Scientist: The target is the DcrB-related protein from Thermoleophilia bacterium: MQKLRANDYEVNFLEGWRDASQVVLIGPERPVFTPNVQIHREPLPELELDAFFREQRSELAGLDGFRLLEHGDKLLGGQKALYHAYSWELPNQPGIRLRQLQYATSHAGTLFTITCSALEQDWEQVEAGFEMTLAGFAWV

The starting minibinder is: GVYKIRVESDRATVHAVLVARRIRDPRGRRVYRFLIFIYSTPNDSSSGSIRIVRMEYERFATPDEGIAFAEREAREILAAAR

Structure prediction before any mutation:
């Protein structure tokens, strides 16, 4: 028997079942696009994490107007995580560019991906909120 | 590969952008991992909001299954938005 814990509930689930939960944190509302942070969990891929994340960047490069802004590694909850930041243009929405910052790490046999999203034009204004959210991240 | 999906109603349009690649799962089987970015735009431009409804990481045996999944999700989003 395995247990999933949230802030205000917990539930047991059977062996062989997977926790496919995700977290979406929605920032202060904005007229065009509201910034958000999404935490996703999935099974580990066969590739080493570095190679896996590099291949993901290669596939992302197919997005309209894609620009890689930076990539590297940082600590997330005291553990090494890979990250990349990029921007791209939403289809059929001329001049609307989305900027995303993704972190990826493996923890306890699970691949975790954290994605911060906002309009590119809003990034400077919302960046501190993303930084605070990531700085407060902790493994339990 | 990158795929684009557009599903319309009289009130709104749901868009999905899919970034897909082939990987091996933990058992060594070849699967297609999709990063699926779904957002909606209202047909009435006065509201102006684009929202991320969902960003998904899903795995499928074929690319067609991933595309079909995203189309179903887009239709469900339109139906719920009534």
């Amino acid at each position: 028997m395995q247990k999933l814990r949230a802030n205000d509930y917990e539930v047991n689930f059977l062996e062989g079942w997977r926790d496919a939960s995700q977290v979406v944190l929605i920032g202060p509302e904005r007229p065009v696009f509201t910034p958000n942070v999404q935490i996703h969990r999935e099974p580990l891929p066969e590739l080493e994490l570095d190679a896996f994340f590099r291949e993901q960047r290669s596939e992302l490069a197919g997005l309209d107007g894609f620009r890689l802004l930076e990539h590297g590694d940082k600590l997330l909850g005291g553990q090494k995580a890979l990250y990349h930041a990029y921007s791209w243009e939403l289809p059929n929405q001329p001049g609307i560019r989305l900027r995303q910052l993704q972190y990826a790490t493996s923890h306890a046999g699970t691949l975790f991906t954290i994605t911060c999203s906002a309009l590119e034009q809003d990034w400077e204004q919302v960046e501190a909120g993303f930084e605070m959210t990531l700085a407060g991240f902790a493994w339990v | 590969g990158v795929y684009k999906i557009r599903v319309e109603s009289d009130r709104a349009t749901v868009h999905a952008v899919l970034v897909a690649r082939r990987i091996r799962d933990p058992r060594g089987r070849r699967v297609y991992r999709f990063l699926i970015f779904i957002y909606s735009t209202p047909n009435d431009s006065s509201s102006g909001s684009i929202r991320i409804v969902r960003m998904e990481y899903e795995r499928f045996a074929t690319p067609d299954e991933g595309i079909a999944f995203a189309e179903r999700e887009a239709r469900e989003i339109l139906a719920a938005a009534r």

All structures and binding changes here are computed predictions, not lab measurements.

In the first trial, do the binder mutations M55→F and R59→Q help or harm binding?

Colleague: Neither, really, in the prediction. On strand 4, F55 keeps methionine's contacts with target Q38 and T115. Q59 gives up the salt bridge to target E42 and the contacts with P43, at little apparent cost. The parent stays.

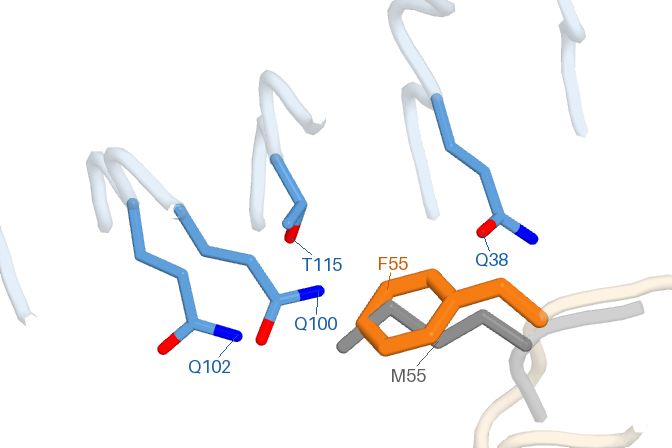
M55→F near target Q38 and T115, with the old side chain gray, the new one orange and target residues blue. Here and below, any dashes link polar atoms that lie close in one sampled model; the discussion ignores those that don't recur across predictions.

Scientist: Do P26→T, R33→Q and I52→V damage binding?

Colleague: They do; predicted binding suffers. On strand 3, R33 pairs with target E42, rests against F52 and hydrogen-bonds to Q56. The shorter, neutral glutamine manages only a hydrogen bond to E42. That may explain the drop, since loop residues T26 and V52 keep their partners.

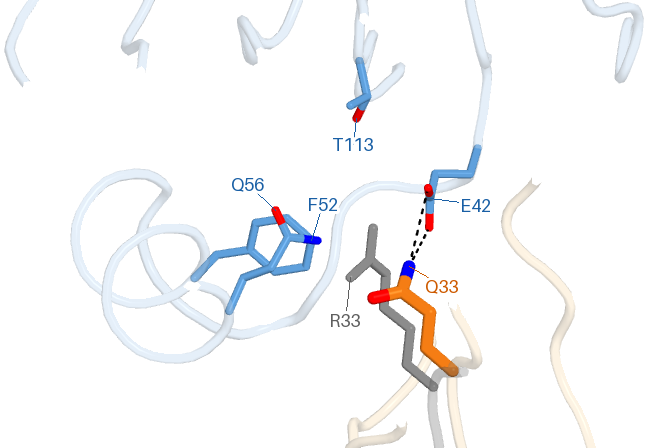
R33→Q with target E42, F52 and Q56.

Scientist: Does binding rise after A20→Q, R24→A and Y57→F?

Colleague: No, it is predicted to fall. Alanine at 24, on strand 2, loses arginine's salt bridge and backbone pairing with target E46. F57 still lies against target H40 and T113 but lacks the hydroxyl that bonds to Q102. Position 20 remains peripheral.

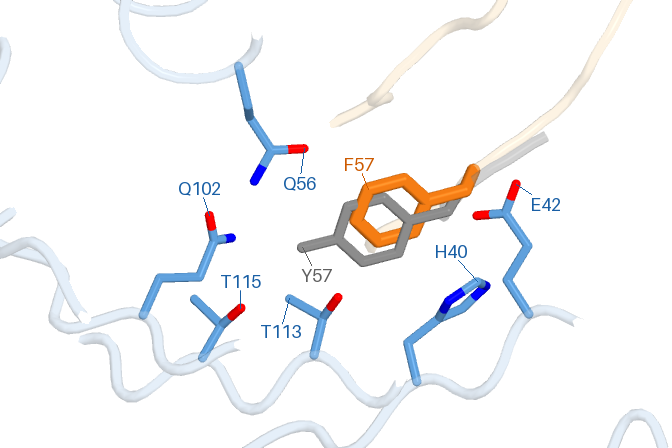
Y57→F with target H40, Q102 and T113.

Scientist: Consider L35→P, Y39→R and I50→F. Do they raise, lower or preserve binding?

Colleague: They lower it sharply in the model, leaving no reliable bound arrangement. Proline may disrupt strand 3, arginine puts a charge where Y39 meets target L90 and P91, and phenylalanine may crowd the loop's spot beside L90 and I96. These are only guesses.

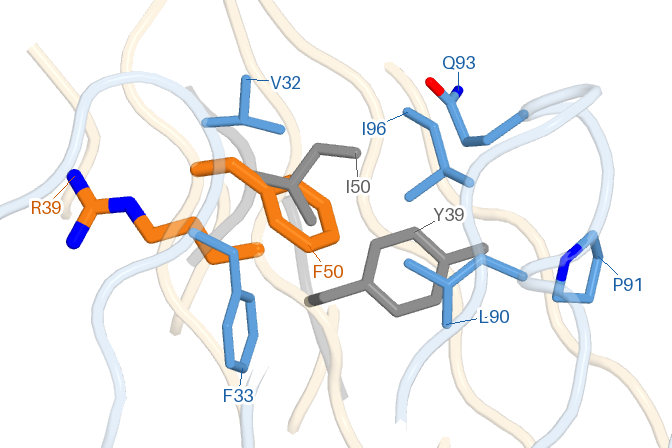
I50→F and Y39→R, laid onto the parent's pose, near target L90, P91 and I96.

Scientist: Do I50→V, I52→Q and E56→K help or harm?

Colleague: Neither, by the prediction. V50 loses a backbone bond but still touches target V32 and L90, while Q52 lets go of target F33. Position 56 hardly engages either way. This loop seems to tolerate some lost contact.

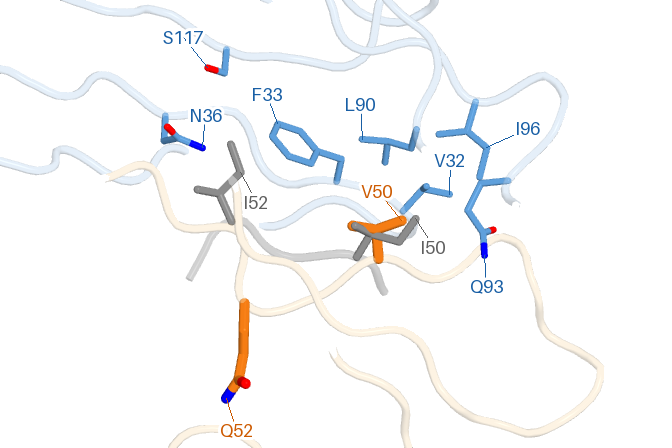
I50→V and I52→Q with target V32, F33 and L90.

Scientist: Is binding damaged by V17→W, R33→N and E56→T?

Colleague: Yes, predicted binding suffers badly, and no dependable pose emerges. Tryptophan may be too large where V17 fits against target W88 and P91, and asparagine cannot form R33's salt bridge. The blame can't be divided.

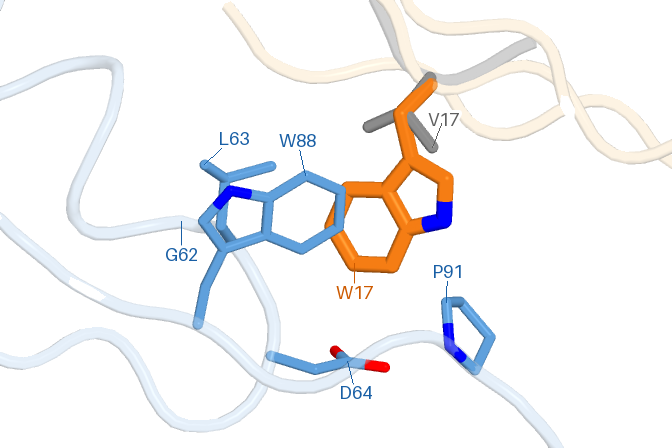
V17→W near target W88 and P91.

Scientist: Does it rise with H15→F, Y39→N and S49→R?

Colleague: No, the prediction stays flat. N39 abandons target L90 and P91, but F15 picks up P91 and N92, and R49 in the loop pairs with E29. Gains and losses may cancel.

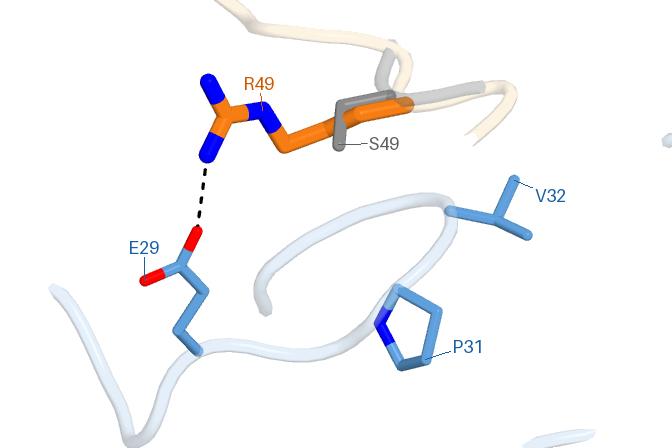
S49→R with target E29 and P31.

Scientist: What do Y57→I and P63→V do to binding?

Colleague: They raise it in the prediction, giving a new parent. I57 keeps target H40 and T113 without the bond to Q102, and binder L35 now reaches target Q56. A branched side chain may suit this strand, though V63, in the helix and without target contact, could contribute indirectly.

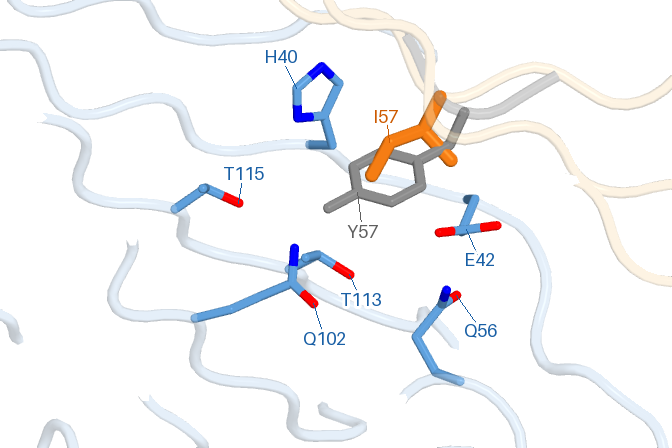
Y57→I with target H40, Q102 and T113.

Scientist: Tell me whether G1→H, G48→Y and R54→H help or harm.

Colleague: Neither is predicted. Position 1 binds target E59 through its backbone, which histidine does too. Y48 adds contact with target V32 to no evident benefit, and position 54 still just grazes Q38.

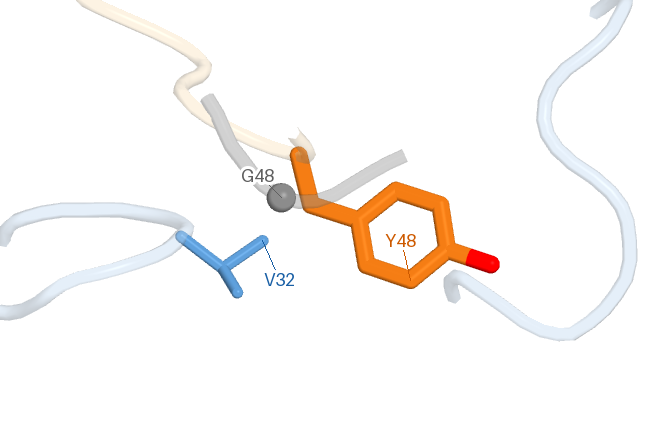
G48→Y beside target V32.

Scientist: Do A20→T, R24→K and G48→D weaken binding?

Colleague: They don't; modelled binding is stable. K24 loses the salt bridge to target E46 but, unlike alanine earlier, retains the packing and backbone pairing, so those may matter more. T20 and D48 scarcely reach the target.

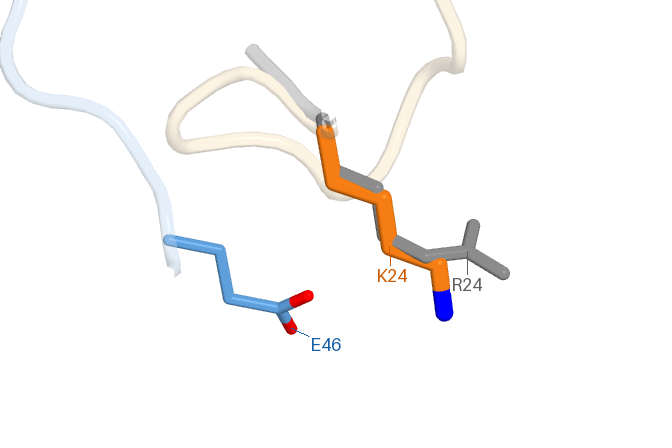
R24→K beside target E46.

Scientist: Does binding go up after V17→L, R21→N and F37→W?

Colleague: No, it is expected to stay level. L17 adds target L63 to W88 and P91. W37 keeps W88 but trades F33, L90 and L98 for L63 and Q100, while N21 loses target F52 and the E55 salt bridge. Contacts mostly get reshuffled.

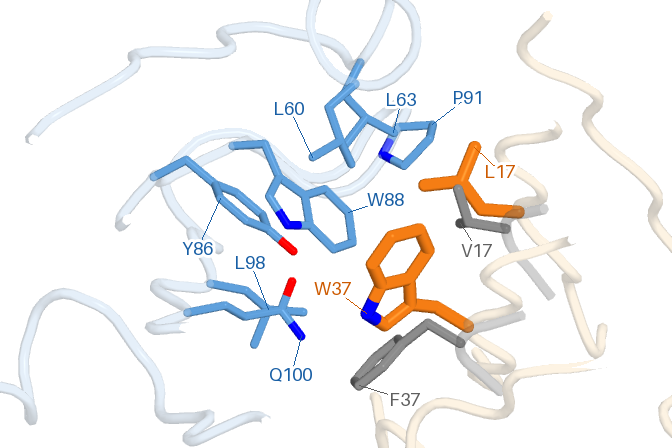
F37→W and V17→L with target L63, W88, P91 and Q100.

Scientist: Take V2→T, R33→F and I50→V. Higher, lower or preserved?

Colleague: Lower, in the prediction, and the binder shifts position. Phenylalanine at 33 holds none of arginine's partners, and binder R24 detaches from target E46. T2 keeps target G62, and V50 was tolerated before, so losing R33 is the likeliest cause.

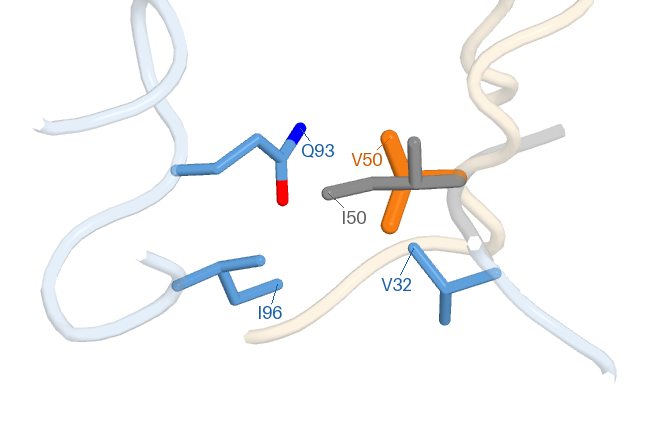
I50→V, with the old binder laid onto the new pose, near target V32, Q93 and I96.

Scientist: Are H15→D, P26→A and Y39→F helpful or harmful?

Colleague: Helpful, the prediction says, and they carry forward. F39 loses tyrosine's hydrogen bond to the target's P91 backbone but adds F33, W88 and L98 to L90 and P91. Without a hydroxyl, the ring plausibly settles better into this hydrophobic patch. D15 also meets target P91, and A26 gains a backbone bond to L44, so credit may be shared.

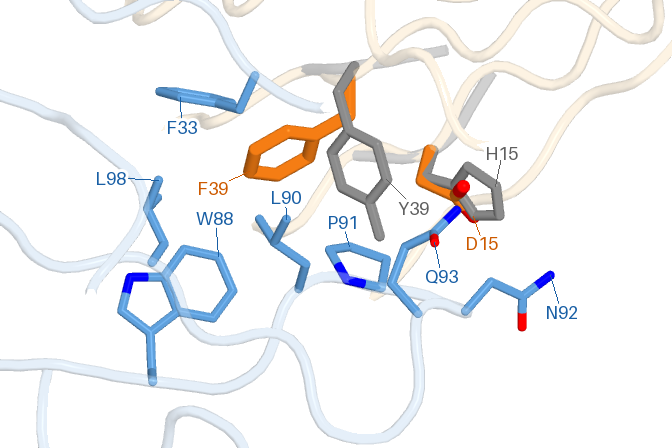
Y39→F and H15→D with target F33, W88, L90, P91 and L98.

Scientist: Do R21→M, F37→Q and G48→N hurt binding?

Colleague: They don't; predicted binding improves, and this becomes the parent. M21 gives up arginine's polar bonds but lies along the target helix at F52, E55, Q56 and E59, which may suit a flexible nonpolar chain. Q37 swaps packing against target W88 and Q100 for a hydrogen bond to Q100. N48's backbone bonds to target Q93, and nearby binder R51 gains a salt bridge to E29.

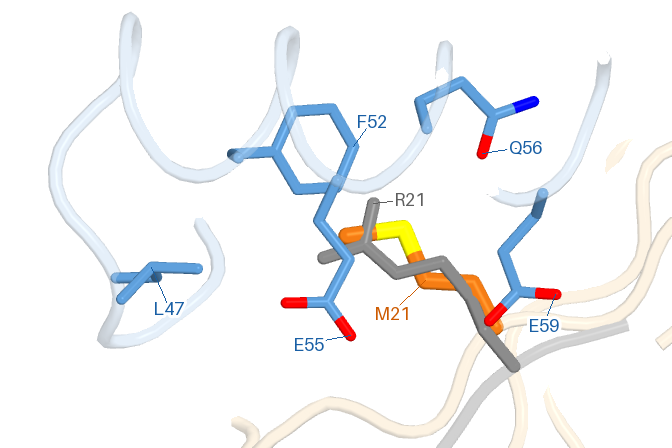
R21→M with target F52, E55, Q56 and E59.

Scientist: Does binding rise after I50→L, R51→T and M55→H?

Colleague: No, it stays flat in the model. L50 and T51 lose their backbone bonds to target V32, F33 and T34, along with the E29 salt bridge. H55 keeps target H40 and T115 and adds a hydrogen bond to Q38, which may compensate.

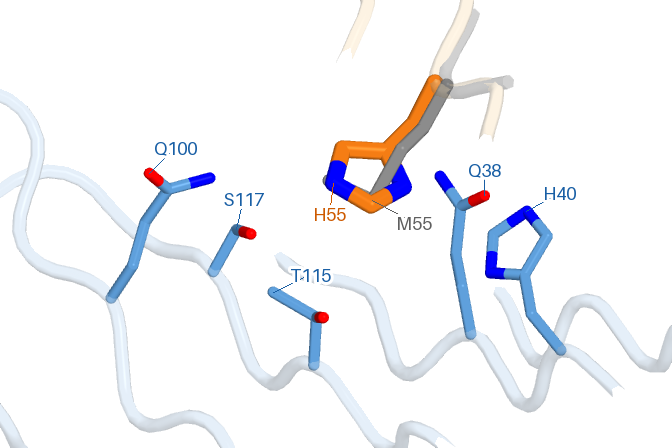
M55→H with target Q38, H40 and T115.

Scientist: Consider D15→K, F39→M and R51→Y. Which way does binding go?

Colleague: Down, in the prediction, although K15 gains contacts at target P91 and N92. M39 keeps L90 and P91 but loses F33, W88 and L98, and Y51 loses E29 and T34. Since replacing R51 was tolerated in the previous trial, I suspect the missing ring at 39.

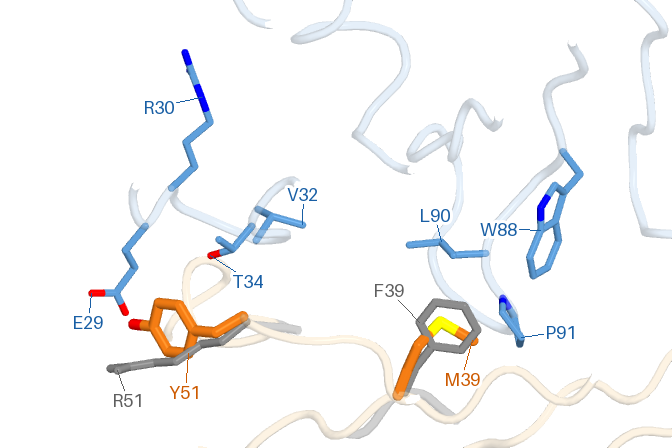
F39→M and R51→Y with target E29, T34, W88, L90 and P91.

Scientist: Which design is best overall?

Colleague: The current parent, carrying H15→D, R21→M, P26→A, F37→Q, Y39→F, G48→N, Y57→I and P63→V. It has a confidently modelled interface and is predicted to bind far better than the start: GVYKIRVESDRATVDAVLVAMRIRDARGRRVYRFLIQIFSTPNDSSSNSIRIVRMEIERFATVDEGIAFAEREAREILAAAR

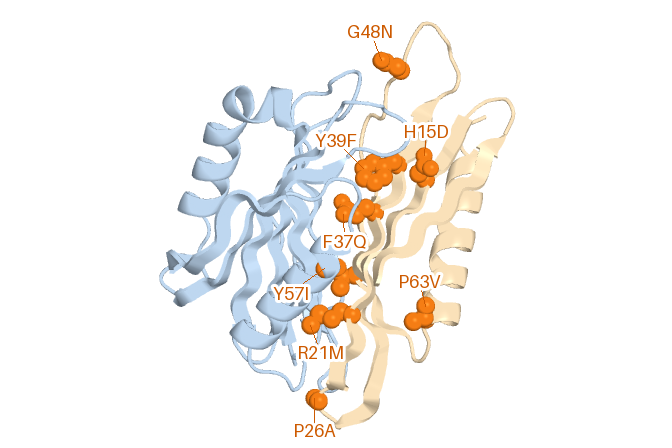
The final complex, with the target pale blue, the binder pale orange and the changed side chains as orange spheres.

Scientist: So what does this target want from a binder?

Colleague: The predictions favor phenylalanine at binder position 39, against the target's F33, W88, L90, P91 and L98, with a modest aliphatic residue at 17 beside W88. They favor methionine at 21 along the target helix, isoleucine at 57 over H40 and T113, and glutamine at 37 facing Q100. Arginine belongs at 33, pairing with target E42, and a long basic residue at 24, beside E46. The binder's stretch from 50 to 55 supplies backbone bonds and tolerates several side chains.

The predictions argue against replacing R33 or trimming R24 to alanine, and suggest caution with proline at 35, arginine at 39 and bulky rings at 17 or 50. Because mutations always came in groups, each single-position preference remains an inference.